Side-chain requirements of an antibody Fv directed at an ANTAR domain-containing protein

A surface that mixes charged and nonpolar groups poses a double problem for a binder, which must cover the hydrophobic parts while compensating every polar group that it strips of water. The site studied here, on an ANTAR domain-containing protein, was of this kind: its strands and neighbouring helices carried acidic, basic, aromatic and small aliphatic residues. Variants of an antibody Fv were each built on the current lead and compared with it. All structures and outcomes were computed predictions, with no affinity measurements behind them.

Target sequence: MVAVTLTCSDPAPSQLTAEAVTDLIWVHSRHEDRVEHIRTRVDLNCYRIAAAIIADTPDAATMNLRHVCERALQQAPALRGWCLALT

Starting Fv: VH: QVQLQQSGPRLVRPSQTLSLTCAISGDSQSSLGVHWSWIRQSPSRGLEWLGRTYSGYRGGNDYAVSVKSRITVNPDTSRNQFTLQLNSVTPEDTALYYCARLIPGGRDDSRKKWYWGQGTLVTVSS VL: QSALTQPASVSGSPGQSITISCTGTSSDDVFGNFVSWYQQHPDKAPKVLLYEGSNRPSGVSSRFSGSKSGNTASLTISGLQAEDQADYHCSSYGYSQALVFGGGTKLTVL

Backbone model:
Amino acid sequence: MVAVTLTCSDPAPSQLTAEAVTDLIWVHSRHEDRVEHIRTRVDLNCYRIAAAIIADTPDAATMNLRHVCERALQQAPALRGWCLALT
Amino acid sequence: QVQLQQSGPRLVRPSQTLSLTCAISGDSQSSLGVHWSWIRQSPSRGLEWLGRTYSGYRGGNDYAVSVKSRITVNPDTSRNQFTLQLNSVTPEDTALYYCARLIPGGRDDSRKKWYWGQGTLVTVSS
Amino acid sequence: QSALTQPASVSGSPGQSITISCTGTSSDDVFGNFVSWYQQHPDKAPKVLLYEGSNRPSGVSSRFSGSKSGNTASLTISGLQAEDQADYHCSSYGYSQALVFGGGTKLTVL
């Protein structure tokens, strides 16, 4: 399992529910991303996204999760104002 | 309510192919996001996931590393069933075989229960 | 499966609470979010008790509860009853394959 964090970059937009964030990540996942399970926790100005991803290494799984999240950030209006936290 | 009914032979000789069928009622084999799985159980190794088939626009198959060279899981939408083939069996493949309906977490389908077939004890011996 | 570690057996008396652990091999604080628990009586298929660590399907008694800490998930059975005597399995995801199981725990009700 691997995890990433989305954060607000400037005046906090409305926060989505954990379920809504999870659905957005699923909608922007592709078969080749090998996502098996997604869990989201919502904290103040923070979405913590954990996923089970099939990959050769934990680093590859993390990169796949980051890639899915970047796609969602670029394409989903509901995530405007959010960004992927640096690791 | 979903039910899974297994069928297939109980005795298979070494080097032959083990074939089992899982018939589905109360759901469709082609339901999106459902993982139609095979799992086996032996006293020495416990429960082992073997593989799955799943439907959708980008459906596919996925297999456990330990058996991936010998296993095939086939969908059969028209008969509302799915099958297991395990080639080149040895006595170590003797186990109680289950089919199961599994759903990936995080899509809020958790209200649908995981369902297991009744089990088929398959013995591999001469 | 050696990927998840469970105690081989646990025991308790009627009315007591017992806890069964399931420990993953990688240390991360999200492991428990992905654990499922199954109850298996002799000669029967496993039955799901909990999924996603602590979520209970409809029809499962509230005496079964789940918790997590680090790379360990726990199943707690409160108000132990004779019919709770069974094998208990945990499952989660492997990084190289979709599903892995613990070795199972035999619960004896004294």
């Amino acid at each position: 399992m691997v995890a990433v964090t989305l954060t607000c970059s400037d005046p906090a937009p409305s926060q989505l529910t954990a379920e809504a964030v999870t659905d957005l990540i699923w909608v922007h996942s592709r078969h080749e991303d090998r996502v098996e399970h997604i869990r989201t926790r919502v904290d103040l100005n923070c979405y913590r996204i954990a996923a089970a991803i099939i990959a050769d290494t934990p680093d590859a799984a993390t990169m796949n999760l980051r890639h899915v999240c970047e796609r969602a950030l670029q394409q989903a209006p509901a995530l405007r104002g959010w960004c992927l936290a640096l690791t | 309510q979903v039910q899974l009914q297994q069928s297939g032979p109980r005795l298979v000789r070494p080097s032959q192919t083990l074939s089992l069928t899982c018939a589905i009622s109360g759901d469709s084999q082609s339901s999106l996001g459902v993982h139609w799985s095979w799992i086996r159980q032996s006293p020495s190794r416990g429960l082992e996931w073997l593989g799955r088939t799943y439907s959708g626009y980008r459906g596919g198959n996925d297999y456990a590393v330990s058996v991936k060279s010998r296993i095939t899981v086939n969908p059969d939408t028209s008969r509302n069933q799915f099958t297991l083939q395990l080639n080149s069996v040895t006595p170590e493949d003797t186990a109680l075989y289950y089919c199961a309906r599994l759903i990936p977490g995080g899509r809020d389908d958790s209200r649908k229960k995981w369902y297991w077939g009744q089990g088929t004890l398959v013995t591999v011996s001469s | 499966q050696s990927a998840l570690t469970q105690p081989a057996s646990v025991s308790g008396s009627p009315g007591q609470s017992i806890t069964i652990s399931c420990t993953g091999t990688s240390s991360d604080d999200v492991f428990g979010n992905f654990v499922s628990w199954y109850q298996q009586h002799p000669d029967k298929a496993p039955k799901v008790l909990l999924y996603e660590g602590s979520n209970r399907p409809s029809g499962v008694s509230s005496r079964f509860s789940g918790s997590k800490s680090g790379n360990t998930a726990s199943l707690t059975i409160s108000g132990l009853q004779a019919e709770d005597q069974a094998d208990y399995h945990c499952s989660s995801y492997g990084y190289s394959q979709a599903l892995v199981f613990g070795g199972g725990t035999k619960l004896t009700v004294l």

Numbering is sequential along each chain and follows no antibody scheme. Binder residues carry the prefix VH or VL, and unprefixed residues belong to the target. In the starting model, the VL loops lay against the target's N-terminus and strands, around M1, H37, R39 and A50, while VH met W26, H31 and the charged residues E32, R34 and E36.

1. VH P104Y + VL Y95A, which altered both CDR3 loops, decreased predicted affinity. VH P104 had rested against W26, and VL Y95 had shared a main-chain hydrogen bond with A55. The variant could not be placed reliably on the target. Alanine can in principle keep a main-chain bond, while replacing proline may reshape a loop, but the two effects were not separated.

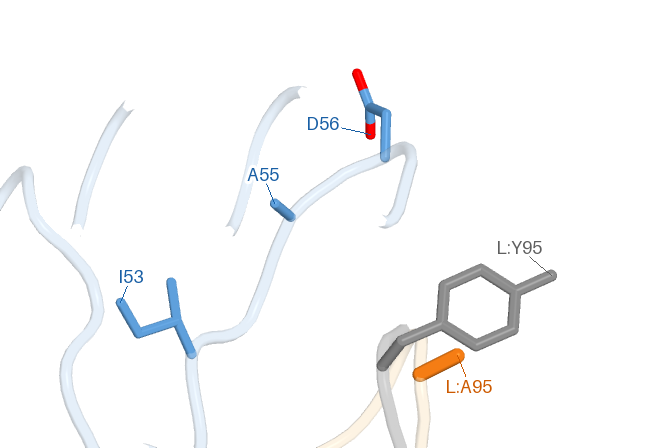
VL Y95A near I53, A55 and D56, with the old side chain in gray, the new one in orange and target residues in blue. Only one of the repeated predictions is pictured each time, with dashes for its possible hydrogen bonds; only those that persist from model to model count as bonds in the text.

2. With VL F34N in CDR-L1, predicted affinity decreased. The phenyl ring had lain among M1, H37, R39, A50 and A51, and no dependable binding geometry emerged without it. A small polar amide was probably a poor cover for the methionine and alanines of this patch.

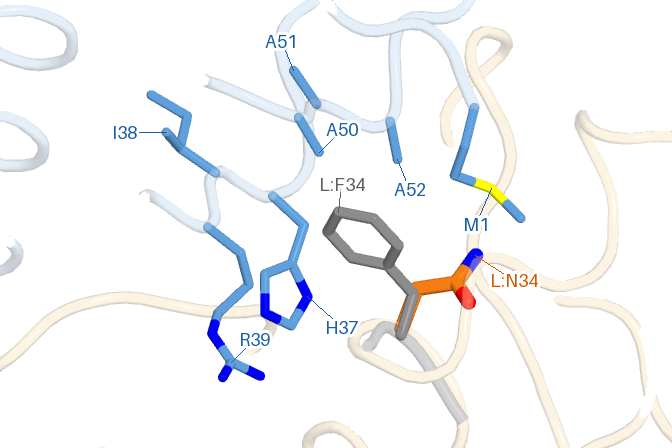
VL F34N, laid onto the earlier design's pose, with M1, H37, R39 and A50.

3. The pair VH R58H + VH G105R gave a decrease in predicted affinity. In CDR-H2, VH R58 had contacted H31 and formed a salt bridge with E32; in CDR-H3, VH G105 had only grazed W26, E36, H37 and I38. The new complex was uncertain. A mostly neutral histidine may have forfeited the ion pair, or arginine may have lacked room where glycine had sat.

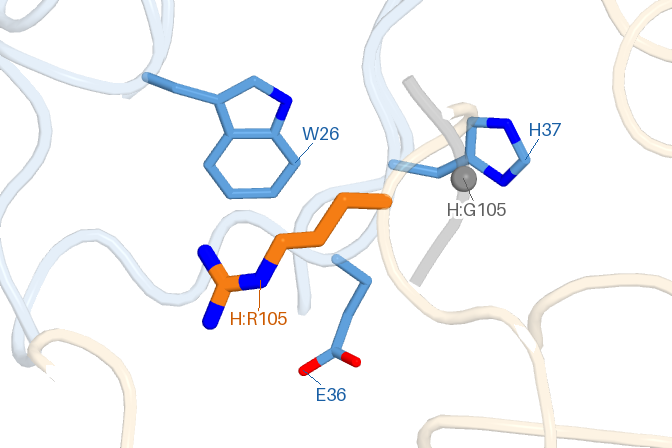
VH G105R beside W26, E36 and H37.

4. VL F34M exchanged the CDR-L1 ring for a flexible thioether, and predicted affinity decreased. No trustworthy model showed whether methionine retained the contacts around M1, H37 and A50. Hydrophobicity alone therefore seemed insufficient, and the flat, rigid shape of phenylalanine probably mattered too.

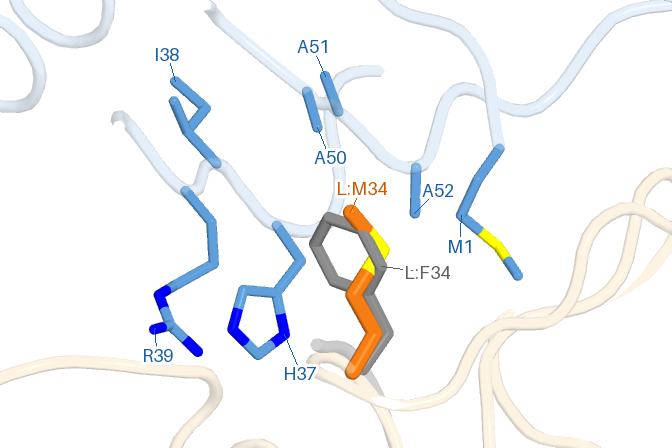
VL F34M, superimposed on the earlier design's pose, among M1, H37, R39 and A50.

5. Predicted affinity decreased for VH Y54F + VL F34P, and the binding mode was left unresolved. VH Y54 in CDR-H2 had both touched and hydrogen-bonded to H31, and phenylalanine lacked its hydroxyl. Proline removed the CDR-L1 aromatic ring and constrained the backbone. The single mutations of VL F34 suggested that losing this ring could suffice, so the value of the hydroxyl remained unknown.

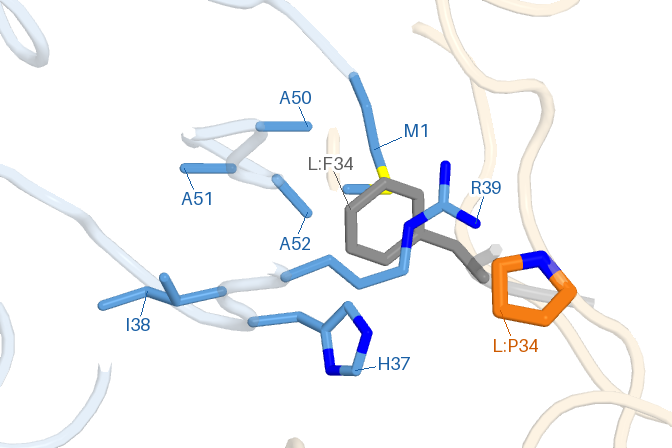
VL F34P with M1, H37, R39 and A50 to A52.

6. Shortening a CDR-L2 side chain through VL E52D decreased predicted affinity. The glutamate had lain against H37 and R39, hydrogen-bonding to the former and making a salt bridge and a backbone hydrogen bond with the latter. The variant had no well-defined placement. Since the charge was conserved, the likely fault was reach: aspartate may have been too short to serve both partners.

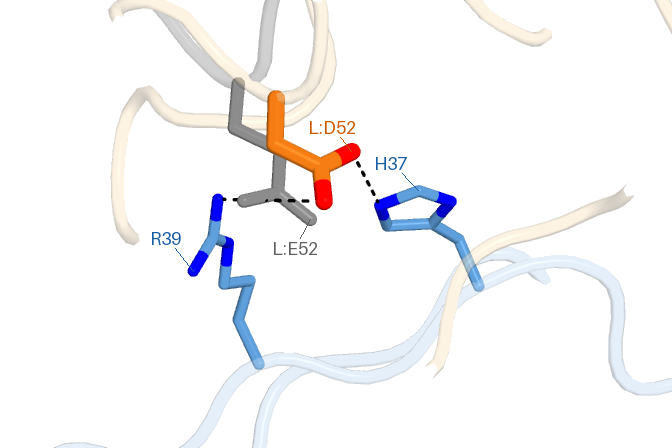
VL E52D facing H37 and R39.

7. VH R58F + VL F34Y led to a decrease in predicted affinity. The first mutation removed the charge that had paired with E32, and the second added a hydroxyl to the ring lying against M1, A50 and A51. Burying that hydroxyl may have been costly, but without a credible complex or separate variants, neither mutation could be singled out.

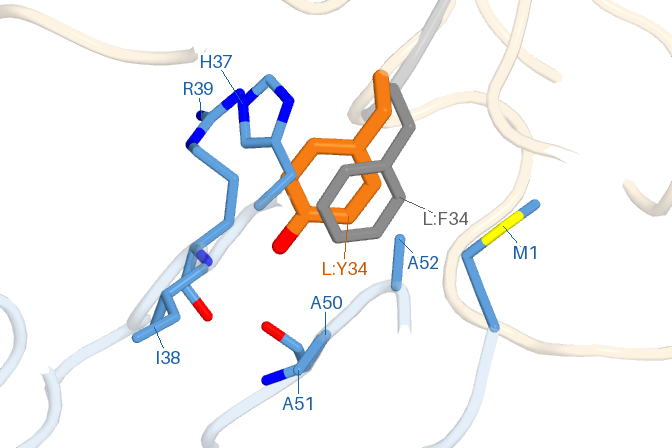
VL F34Y, laid onto the earlier design's pose, near M1, H37, A50 and A51.

8. VL N33D, in CDR-L1, produced a large increase in predicted affinity. Asparagine had made a backbone hydrogen bond with R39; aspartate instead packed against that residue, and the adjacent VL F34 extended its contacts to A52. A negative charge of almost the same size plausibly suited the basic strand bearing R39 and R41, although this model showed no salt bridge from it. The variant became the current lead.

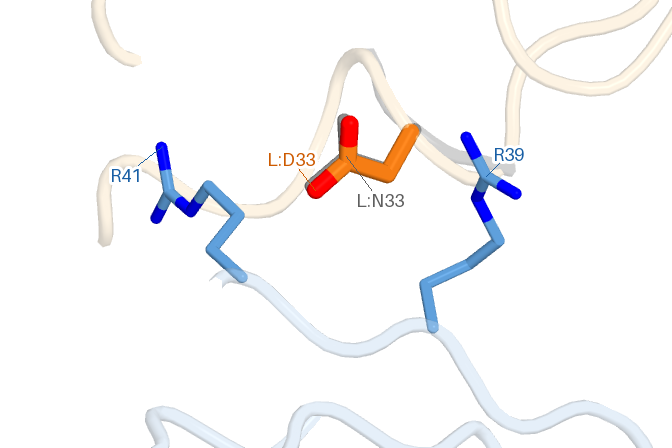
VL N33D alongside R39 and R41.

9. For VH R107A + VL Y93I, predicted affinity decreased sharply. VH R107 in CDR-H3 had made only glancing contact with D23, W26 and V27, whereas VL Y93 in CDR-L3 had nestled against M1, E36, H37 and A52 and hydrogen-bonded to H37. No reliable arrangement was obtained. Loss of the tyrosine was the more plausible cause, since isoleucine offered neither ring nor hydroxyl, but it was not tested alone.

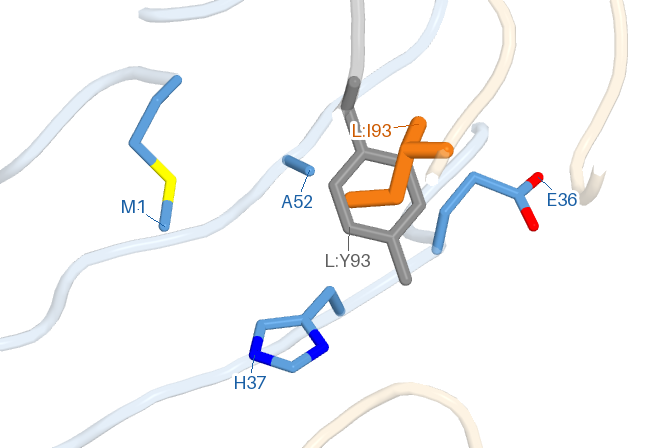
VL Y93I with M1, E36, H37 and A52.

10. VL Y95F left predicted affinity essentially unchanged. In the current lead, this CDR-L3 tyrosine had hydrogen-bonded to the M1 backbone, kept its main-chain bond with A55 and touched P58 and A61. Phenylalanine lay instead against D56, T57 and P58. One set of contacts apparently substituted for the other, and the mutation was not carried forward.

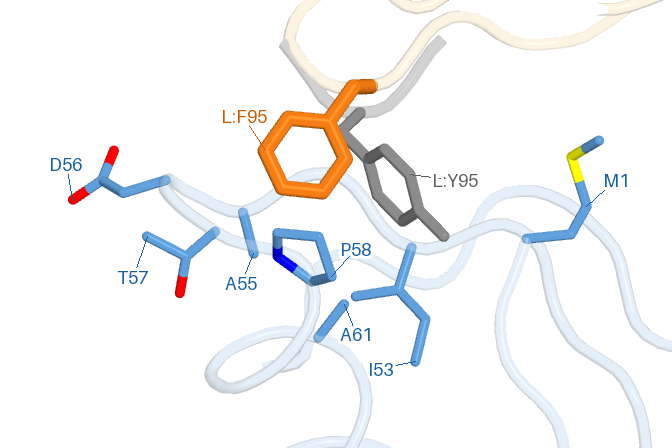
VL Y95F near M1, A55, D56, T57, P58 and A61.

11. Within CDR-H3, VH I103G + VH R107Y decreased predicted affinity. Neither isoleucine nor glycine at VH 103 made a persistent target contact, while VH Y107 packed against W26, which the arginine had merely brushed. The contacts thus did not explain the result. Glycine may have loosened the loop, or a positive charge near D23 may have been missed.

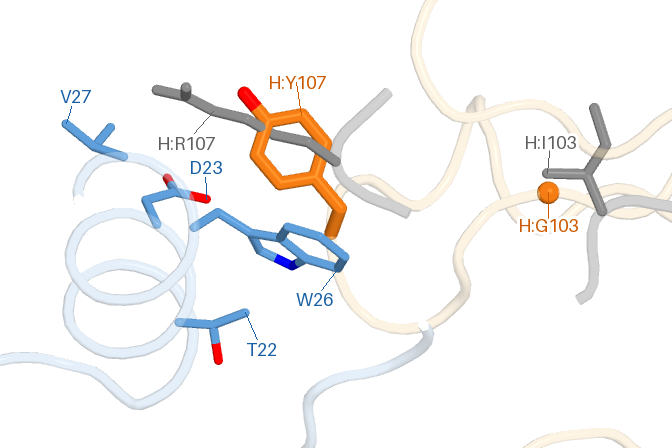
VH I103G + VH R107Y with T22, D23, W26 and V27.

12. VH R107Y + VL Y93R caused a large decrease in predicted affinity. The variant gave up the ring that had fitted against M1, E36, H37 and A52, along with the arginine near D23, and its position on the target was uncertain. Although E36 offered a possible partner, arginine at VL 93 probably could not reproduce the aromatic packing. The accompanying VH mutation again prevented a firm assignment.

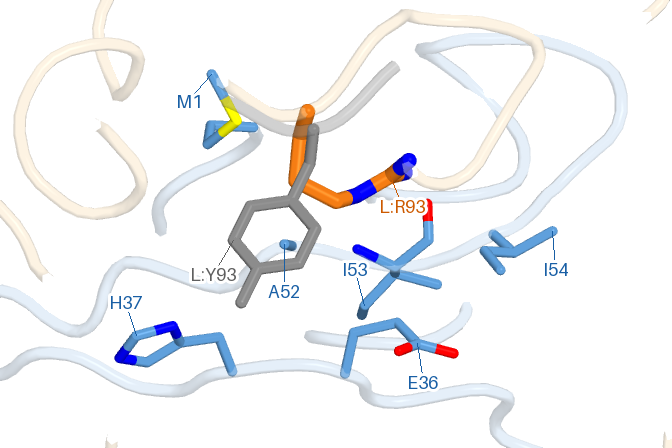
VL Y93R, superimposed on the earlier design's pose, beside M1, E36, H37 and A52.

13. Predicted affinity decreased with VH R52H in CDR-H2. Arginine had formed a salt bridge with E36, despite lying near the similarly charged R34. Histidine made a hydrogen bond to E36 instead, and VL A98 gained a contact with the same glutamate. The ion pair appeared to be worth more than these replacements and the relief of repulsion combined.

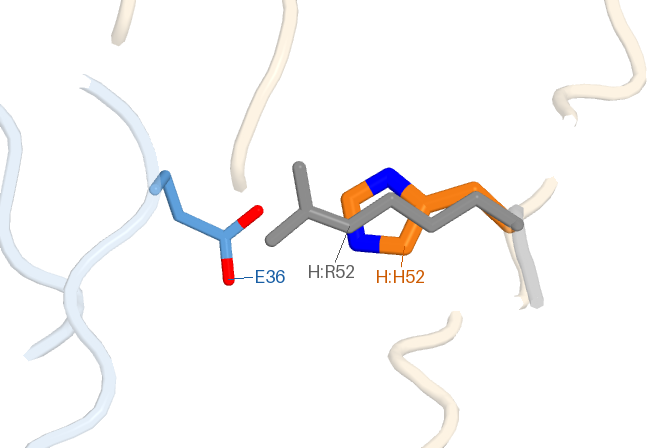
VH R52H and E36, with the old binder laid onto the new pose.

14. VH G33R + VL V30W, which altered both CDR1 loops, increased predicted affinity. VL V30 had touched only A50, whereas tryptophan spread across A3, R39, R41, R48 and A50. VH G33 had no lasting contact, and its replacement only skimmed W26. Nearby, VL D33 gained a salt bridge with R39, VL D29 exchanged its salt bridge with R48 for a backbone hydrogen bond with R41, and VL F31 left M1. The indole, well suited to lying over alanines and arginines, was the likelier contributor, though this pair did not isolate it. Both mutations entered the current lead.

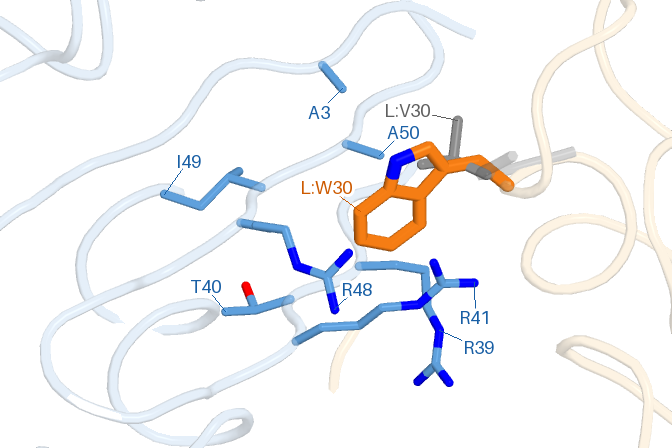
VL V30W with A3, R39, R41, R48 and A50.

15. With VL F34L + VL E52W, predicted affinity decreased steeply. VL F34 had covered M1, H37, R39 and A50 to A52, and VL E52 had hydrogen-bonded to H37 and paired with R39. No convincing complex was modelled. The loss of an aromatic face together with a carboxylate agreed with the sensitivity that each position had shown alone.

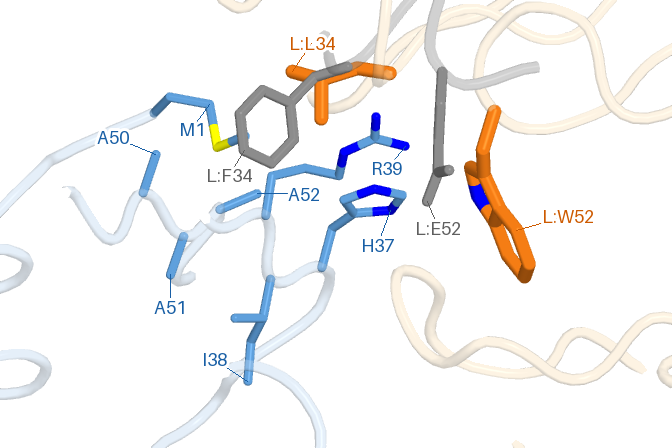
VL F34L + VL E52W around M1, H37, R39 and A50 to A52.

16. The single mutation VL W30Q greatly decreased predicted affinity. Glutamine kept the contact with A50 but not those with A3, R39, R41 and R48. Among other shifts, VL D29 lost its backbone bond with R41 and VH R107 its packing against D23. New hydrogen bonds from VH G106 to H37 and from VL D28 to M1 evidently did not compensate. Because VH R33 was still present, the result supported a major role for the broad indole surface.

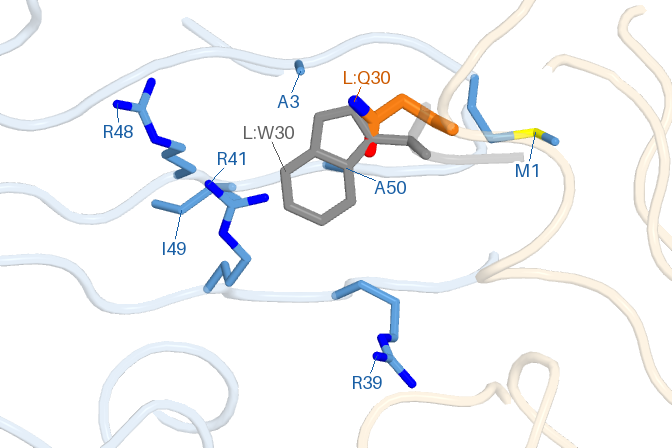
VL W30Q near A3, R39, R41, R48 and A50.

17. VH P104R + VH R107K, both in CDR-H3, brought an increase in predicted affinity. Proline had rested on W26 and E36; arginine retained the E36 contact and hydrogen-bonded to the V35 backbone. Lysine preserved the packing and salt bridge that VH R107 had by then made with D23. Elsewhere, VH Y54 regained contact with H31, and VL Y93 lost its hydrogen bond to H37. A long cationic donor near E36 offered a plausible explanation, but the mutations were not separated, and both were kept.

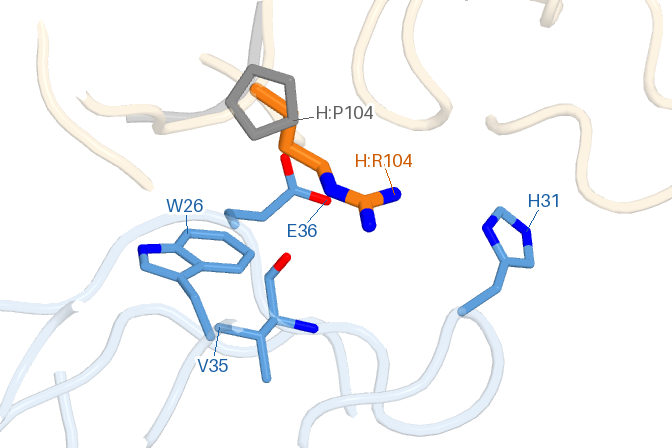
VH P104R among W26, H31, V35 and E36.

The best design overall was variant 17, which carried VH G33R + VH P104R + VH R107K + VL V30W + VL N33D. Its predicted affinity was far above that of the starting Fv, and its interface was modelled with confidence.

Final Fv: VH: QVQLQQSGPRLVRPSQTLSLTCAISGDSQSSLRVHWSWIRQSPSRGLEWLGRTYSGYRGGNDYAVSVKSRITVNPDTSRNQFTLQLNSVTPEDTALYYCARLIRGGKDDSRKKWYWGQGTLVTVSS VL: QSALTQPASVSGSPGQSITISCTGTSSDDWFGDFVSWYQQHPDKAPKVLLYEGSNRPSGVSSRFSGSKSGNTASLTISGLQAEDQADYHCSSYGYSQALVFGGGTKLTVL

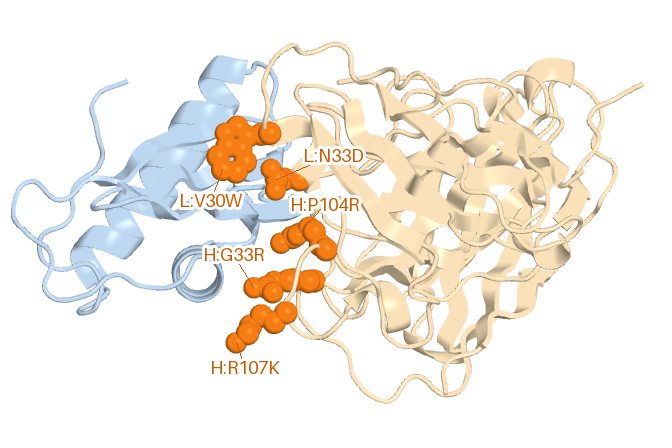
The whole final complex, with the target in pale blue, the binder in pale orange and the side chains that differ from the start as orange spheres.

The predictions favored a binder that met the target's strands with aromatic and acidic VL side chains. The clearest preferences were tryptophan at VL 30, across A3, A50 and the neighbouring arginines; aspartate at VL 33, which finally paired with R39 and R41; phenylalanine at VL 34, over the patch around M1, H37 and A50; and glutamate at VL 52, long enough to engage H37 and R39. Tyrosine at VL 93 also appeared important, although it was changed only in double mutants, whereas VL 95 accepted either tyrosine or phenylalanine.

Opposite the acidic part of the site, the predictions favored basic VH side chains: arginine at VH 52 against E36 and, on joint evidence only, arginine at VH 104 beside V35 and E36 with lysine at VH 107 against D23. They disfavored replacing the rings at VL 30 and VL 34 with smaller or more flexible side chains, shortening the acid at VL 52, and trading the salt bridge to E36 for a hydrogen bond. Even substitutions that conserved charge or hydrophobicity could decrease predicted affinity when they altered reach or shape.